A nanobody against an archaeal IclR-type helix-turn-helix protein

The target, an archaeal protein containing an IclR-type helix-turn-helix domain: MQKKWGTFCEIFGATPRNRALEFFLEMRGLDYTIGDIAKETGMNRATTYNTMEELIREEFIKPTRKVSGGQLYTLNLEKKEVKKLVEVFNKVLNKIVKNYK

The starting nanobody: EVQLVESGGGLVQAGGFLRLSCELRGSVSGFRFTAWFRQAPGKEREFVAGMFLNGFAVEFVKGRFTISRDNAKSTVYLQMSSLKPEDTAIYFCARAPYASLGLGEENFEYWGRGTQVTVSS

Structure prediction before any mutation:
């Protein structure tokens, strides 16, 4: 499966970190296993694992629940830096709309 | 495999109402960004409305068309009111797997077959 990234990554760089952050910004309020994140972003599992460990350590991503398929993770909307990322992401979306017209 | 199934089209008199439905079948990623396009005879396909997963909606038909969703049914709706003959077109549901670089049709990876809307005067 070939994955592309959106405007957030086009602006800030398509690093593994930013690809994971863009995915979670788009999927706010949902949780995923690391395997699901790798599948949905198109990153290999090792890269995804290392990226997720960094984001969890920084508390940008937090664990939610365990299921038979493993630990689930979601965007940590309680962290002030994450709230600012959400604001930036929404402004990127608004610019896409304005430029289309 | 992702499939988009449109329904709700038909023949309606000017001033009437229709609600189009787009059922998203397949992976959970089918909810990222869903949009409605339309194509009138002899015209290019044009963006009508779209909804980002975070609930942000874009609606180009001022005050007449509203997009909404039901996540439990994996369905996105286009509520059409005050229909005019110029709204006559095939309406397509389309999906981008992530926030796209733009709203042009080239940014959408999956397409339904379309549903015909015909508005008589």
């Amino acid at each position: 499966m070939q994955k592309k990234w959106g405007t957030f990554c086009e602006i800030f760089g398509a690093t593994p970190r930013n690809r994971a952050l863009e995915f979670f910004l788009e999927m706010r309020g949902l949780d995923y296993t690391i395997g699901d994140i790798a599948k949905e972003t198109g990153m290999n599992r090792a890269t995804t694992y290392n990226t997720m460990e960094e984001l969890i350590r920084e508390e940008f991503i937090k664990p939610t629940r365990k299921v038979s398929g493993g630990q689930l993770y979601t965007l940590n909307l309680e962290k002030k830096e994450v709230k600012k990322l959400v604001e930036v992401f929404n402004k990127v979306l608004n610019k896409i709309v304005k430029n289309y017209k | 495999e992702v499939q988009l199934v449109e329904s709700g089209g038909g023949l309606v008199q000017a001033g009437g109402f229709l609600r189009l439905s787009c059922e998203l079948r397949g992976s959970v990623s089918g909810f990222r960004f869903t949009a409605w396009f339309r194509q009138a005879p002899g015209k290019e396909r044009e963006f009508v409305a779209g909804m980002f997963l975070n609930g942000f909606a874009v609606e180009f038909v001022k005050g007449r068309f509203t997009i909404s969703r039901d996540n439990a049914k994996s369905t996105v709706y286009l509520q059409m009111s005050s229909l005019k003959p110029e709204d006559t077109a095939i309406y397509f549901c389309a999906r981008a797997p992530y926030a796209s670089l733009g709203l042009g049709e080239e940014n959408f990876e999956y397409w339904g077959r379309g549903t015909q809307v015909t508005v008589s005067s």

The site takes in the target's N-terminal residues M1 to T7, a helix and loop from E22 to Y32, the helical residue E40, and a C-terminal stretch from F89 to Y100. Numbering runs sequentially along each chain rather than following an antibody scheme. All structures and changes in binding described here are computed, and none has been measured. The starting nanobody, whose placement on the target is uncertain, is the first running best.

Mutant 1. S100→N + G102→S alters CDR3, where neither original residue has a known partner. Predicted binding is essentially unchanged, and the start is kept. The added amide and hydroxyl offer hydrogen bonds, but the model still cannot place the binder reliably.

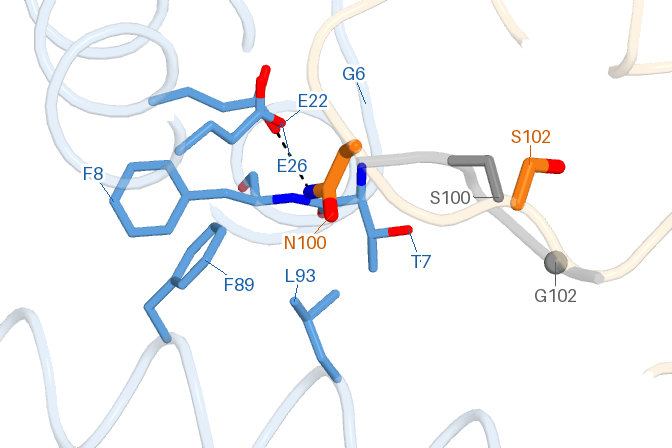
S100→N + G102→S with target T7, E22 and E26; in the close-ups, old side chains are gray, new ones orange and target residues blue. Throughout, dashed lines are the polar contacts of just the one model drawn; the text goes by what most predictions agree on, which may be fewer bonds.

Mutant 2. L53→S + A99→V changes CDR2 and CDR3, again without established contacts to compare. The modelled interface is neither better nor worse, so the pair is dropped. S53 lies against target M27 and V99 against target L93, but these contacts bring no net gain.

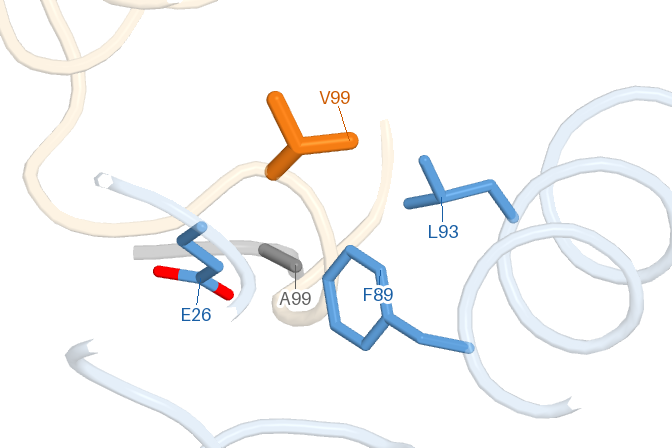
A99→V with target E26, F89 and L93.

Mutant 3. N54→L + A99→H replaces a CDR2 amide with a hydrocarbon and a CDR3 methyl with a ring, both at positions of uncertain contact. The pair is predicted to weaken binding. The pose remains unresolved, and neither mutation can be singled out.

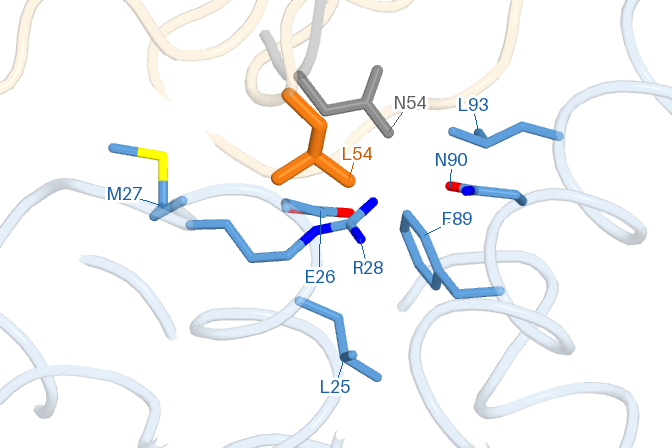
N54→L with target L25, E26, M27 and R28.

Mutant 4. S100→R puts a long, positive side chain in place of the CDR3 serine, whose partners are undefined. The predicted effect is negative. With no dependable pose, size and charge are both possible causes.

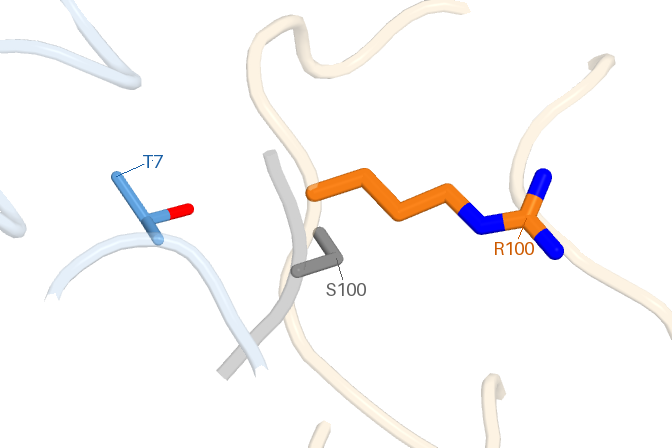
S100→R with target T7.

Mutant 5. G30→I + E109→D adds a branched side chain to CDR1 and shortens an acid in CDR3; neither old residue has an assignable contact. The modelled interface improves, and this mutant becomes the running best. The binder now has a defined pose, yet neither I30 nor D109 touches the target consistently. An effect on loop shape is conceivable, but the contacts do not explain the gain.

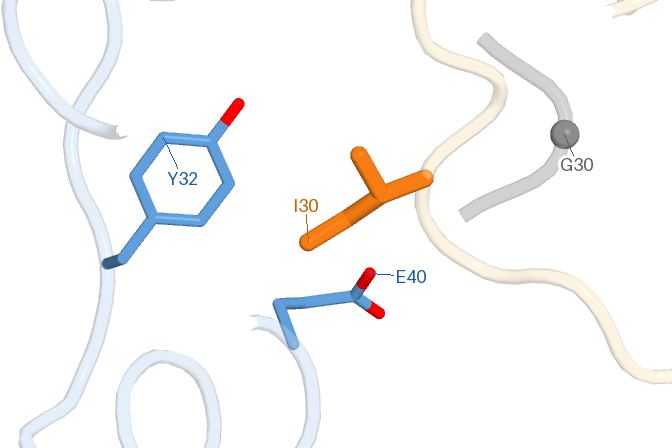
G30→I with target Y32 and E40, the old binder laid onto the new pose.

Mutant 6. R32→L + S100→Y changes two polar contact residues. In CDR1, R32 rests on target M27, forms a salt bridge with target E40 and hydrogen-bonds to its backbone. In CDR3, S100 bonds through its backbone to target T7 and through its hydroxyl to target E22. Predicted binding is reduced, and the pose becomes uncertain. Leucine cannot make a salt bridge and tyrosine may be too bulky, so either could be responsible.

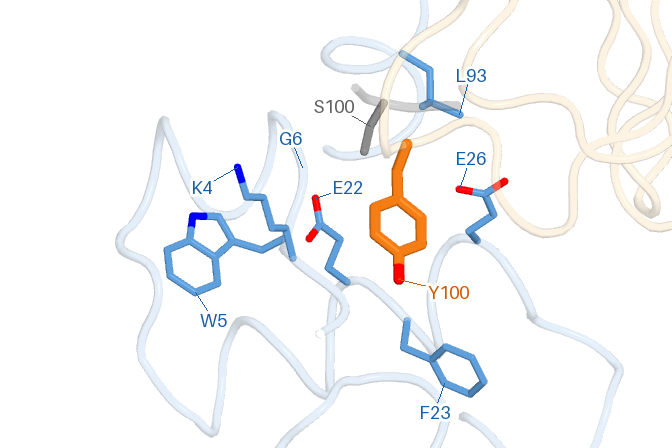
S100→Y with target W5, E22, F23 and E26.

Mutant 7. S100→G strips the side chain from the serine that bonds to target T7 and E22. This is expected to reduce affinity, and the model loses its defined placement. Glycine could still make the backbone bonds, so the missing hydroxyl or a more flexible loop is the likely cause.

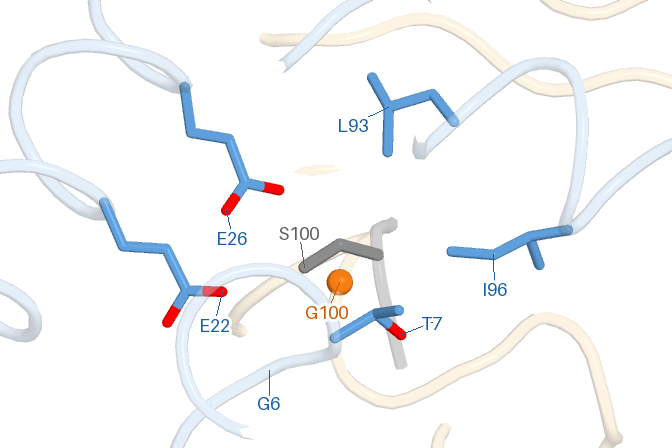
S100→G with target T7, E22 and E26.

Mutant 8. G104→T + N107→D modifies CDR3, where G104 grazes target Y100 and N107 has no persistent partner. The modelled interface deteriorates, leaving no reliable contacts to inspect. Threonine may restrict a backbone that needs glycine's freedom, or the added negative charge may be unwelcome.

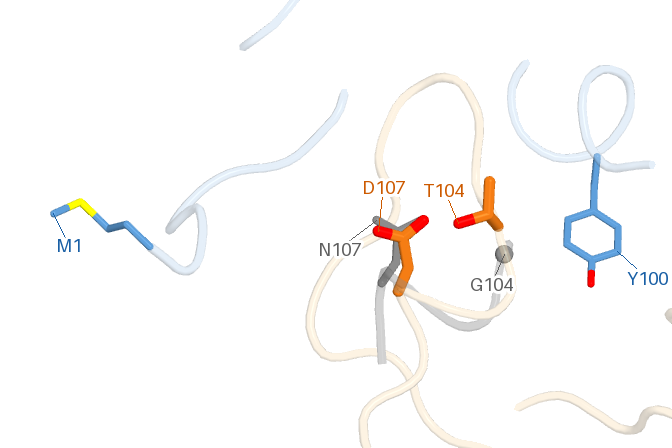
G104→T + N107→D with target M1 and Y100.

Mutant 9. Y98→A + L103→N removes two nonpolar surfaces from CDR3. Y98 lies against target W5 and E26, and L103 against target V97 and Y100. The predicted effect is negative, and the binder no longer settles in a clear position. Alanine cannot fill the space of a ring, and asparagine is a poor match for a hydrophobic patch; either might account for the loss.

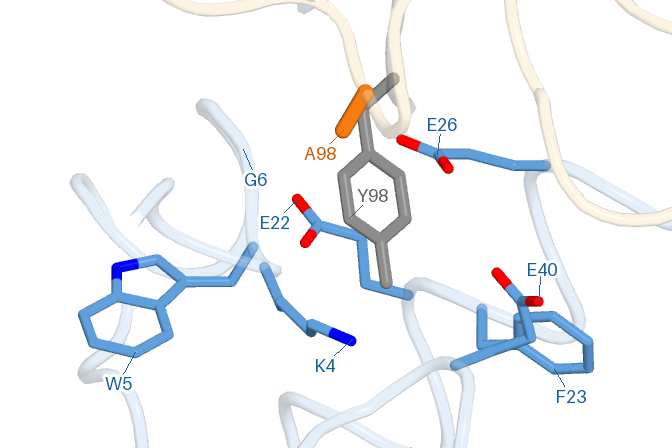
Y98→A with target W5, F23, E26 and E40.

Mutant 10. S100→R returns, now on a running best whose serine bonds to target T7 and E22. It is predicted to weaken binding severely, and no trustworthy pose remains. Although the acidic target E22 is close, arginine probably cannot fit where the backbones meet. Together with the glycine result, this suggests a need for a small polar side chain.

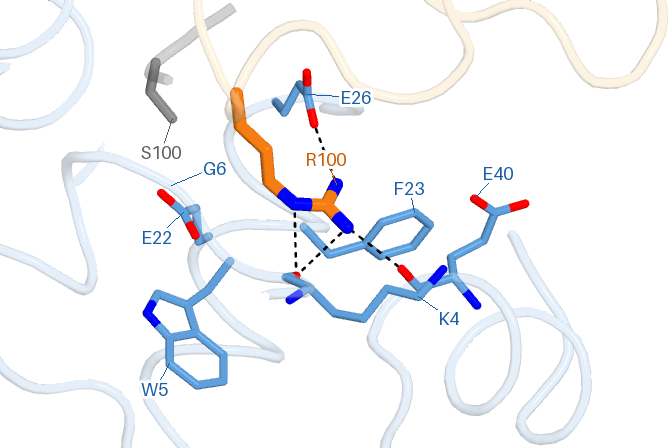
S100→R with target W5, E22, F23 and E26.

Mutant 11. R32→L, alone this time, replaces the arginine that touches target M27 and pairs with target E40. Predicted binding is reduced, and the placement is again in doubt. Leucine could suit the methionine but offers the glutamate nothing, which points to the polar end of R32 as the important part.

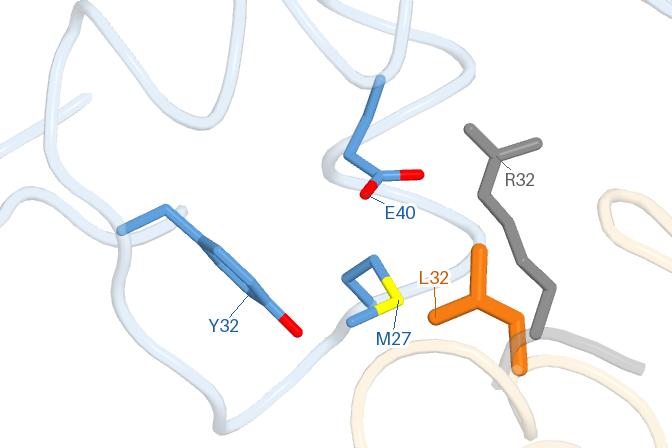
R32→L with target M27, Y32 and E40.

Mutant 12. N107→S shortens a CDR3 residue with no regular target contact. The change is expected to reduce affinity and leaves the pose undefined. Contacts do not explain this. Since mutant 8 also lacks N107, the asparagine may help support the loop.

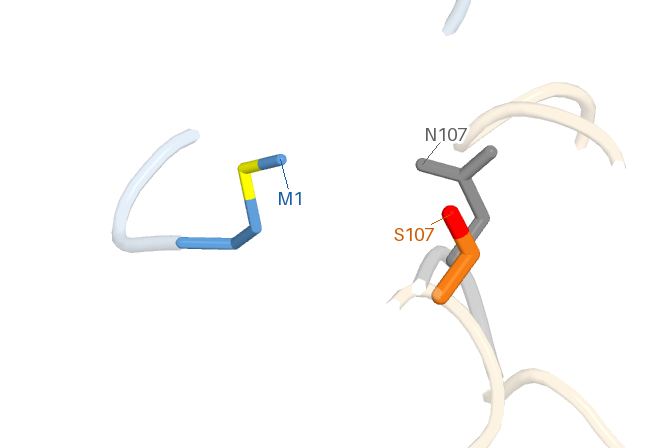
N107→S with target M1.

Mutant 13. F52→V + Y98→A removes two rings: F52 in CDR2 touches target E26 and L93, while Y98 touches target W5 and E26. Predicted binding is about the same, and the running best stays. V52 keeps both partners, whereas A98 only brushes E26. Position 52 therefore seems not to need a ring. The result also casts suspicion on L103→N in mutant 9, although V52 could be masking a cost of A98.

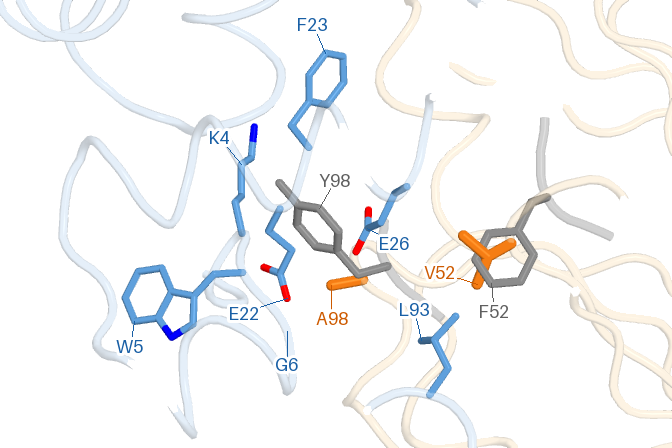
F52→V + Y98→A with target W5, E26 and L93.

Mutant 14. F52→L + L101→M exchanges the ring against target E26 and L93, along with a CDR3 leucine against target K3 and G6. The pair is predicted to strengthen binding greatly, and both mutations enter the running best. L52 retains E26, and M101 lies against target M1. Elsewhere, binder F60 gains target K101 and binder Y98 gains target F23. A smaller residue at 52 and a more flexible one at 101 may let the whole face seat better, though their shares cannot be separated.

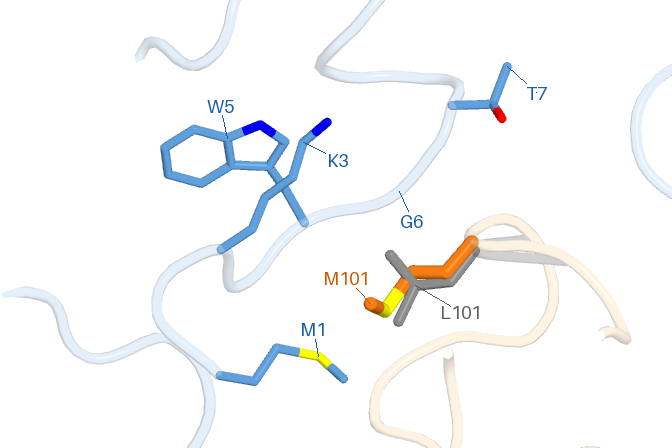
L101→M with target M1, K3, W5 and G6.

Mutant 15. L52→F + D109→E restores two starting residues, replacing the leucine on target E26 and an aspartate without a steady partner. The modelled interface deteriorates sharply. F52 touches target L93 instead of E26, E109 just reaches target Q2, and binder N54 loses target R28. The ring may displace CDR2, but the longer acid could also contribute.

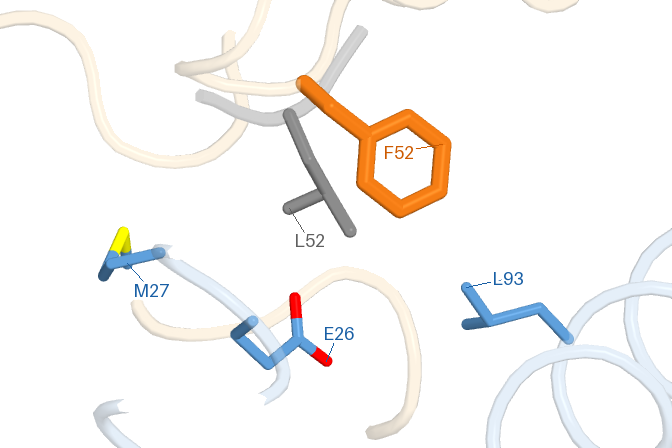
L52→F with target E26, M27 and L93.

Mutant 16. S29→F + M101→L changes a CDR1 serine with no lasting contact and the methionine on target M1. The predicted effect is negative. F29 meets target Y32, D36 and E40, and L101 returns to target K3, while binder Y98 loses target F23. That contact appeared with M101, suggesting that methionine helps position CDR3, although a ring beside two acids may carry its own cost.

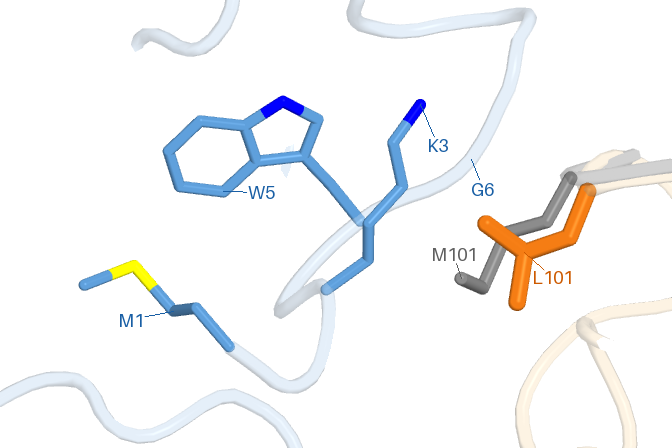
M101→L with target M1, K3, W5 and G6.

Mutant 17. V58→M lengthens a CDR2 side chain that touches target V97. This is expected to enhance affinity, and the mutant becomes the running best. M58 spans target L93, I96 and V97, while binder F60 gives up V97. The longer, flexible chain probably covers this hydrophobic helix face more fully than valine can.

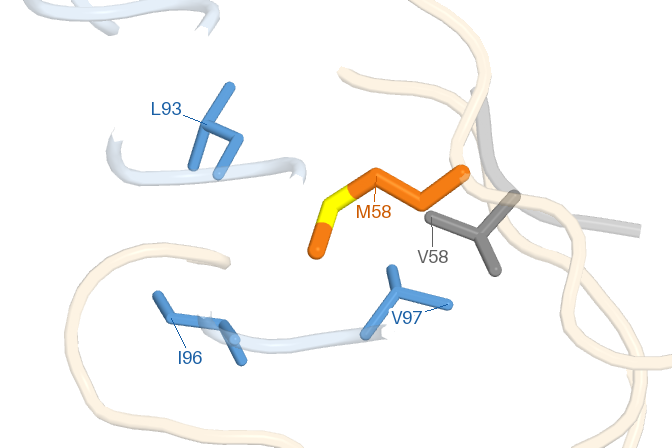
V58→M with target L93, I96 and V97.

Mutant 17 is the best design overall, carrying G30→I + F52→L + V58→M + L101→M + E109→D. Its predicted binding is far better than that of the start, and its interface is modelled with confidence.

Its sequence: EVQLVESGGGLVQAGGFLRLSCELRGSVSIFRFTAWFRQAPGKEREFVAGMLLNGFAMEFVKGRFTISRDNAKSTVYLQMSSLKPEDTAIYFCARAPYASMGLGEENFDYWGRGTQVTVSS

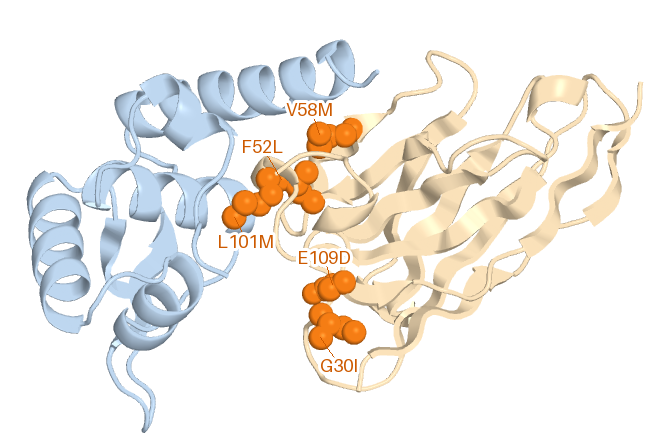
The whole final complex, with the target pale blue, the binder pale orange and side chains that differ from the start as orange spheres.

The predictions favor nonpolar cover for the target's C-terminal stretch. Binder L52, F56, M58 and L103 share target L93, I96 and V97, while framework F47 and F60 meet target Y100. The clearest evidence is for methionine over valine at binder position 58. Leucine at 52 and methionine at 101, the latter finally resting on target K4 and W5, are favored too, though only from paired mutations.

The target's acids call for polar partners. Binder R32 pairs with target E40, and binder S100 bonds to target T7 and, in the final model, E26. Binder N54 bonds to the backbone of target L25 and E26. Binder Y98 lies against target F23, E26 and M27 and bonds to E40, although its ring may be dispensable.

On the binder, the predictions argue against leucine at 32, against glycine or arginine at 100 and, less firmly, against a ring at 52 or a polar residue at 103. They also favor keeping N107 and the I30 and D109 pair, even though these make no steady contact with the target.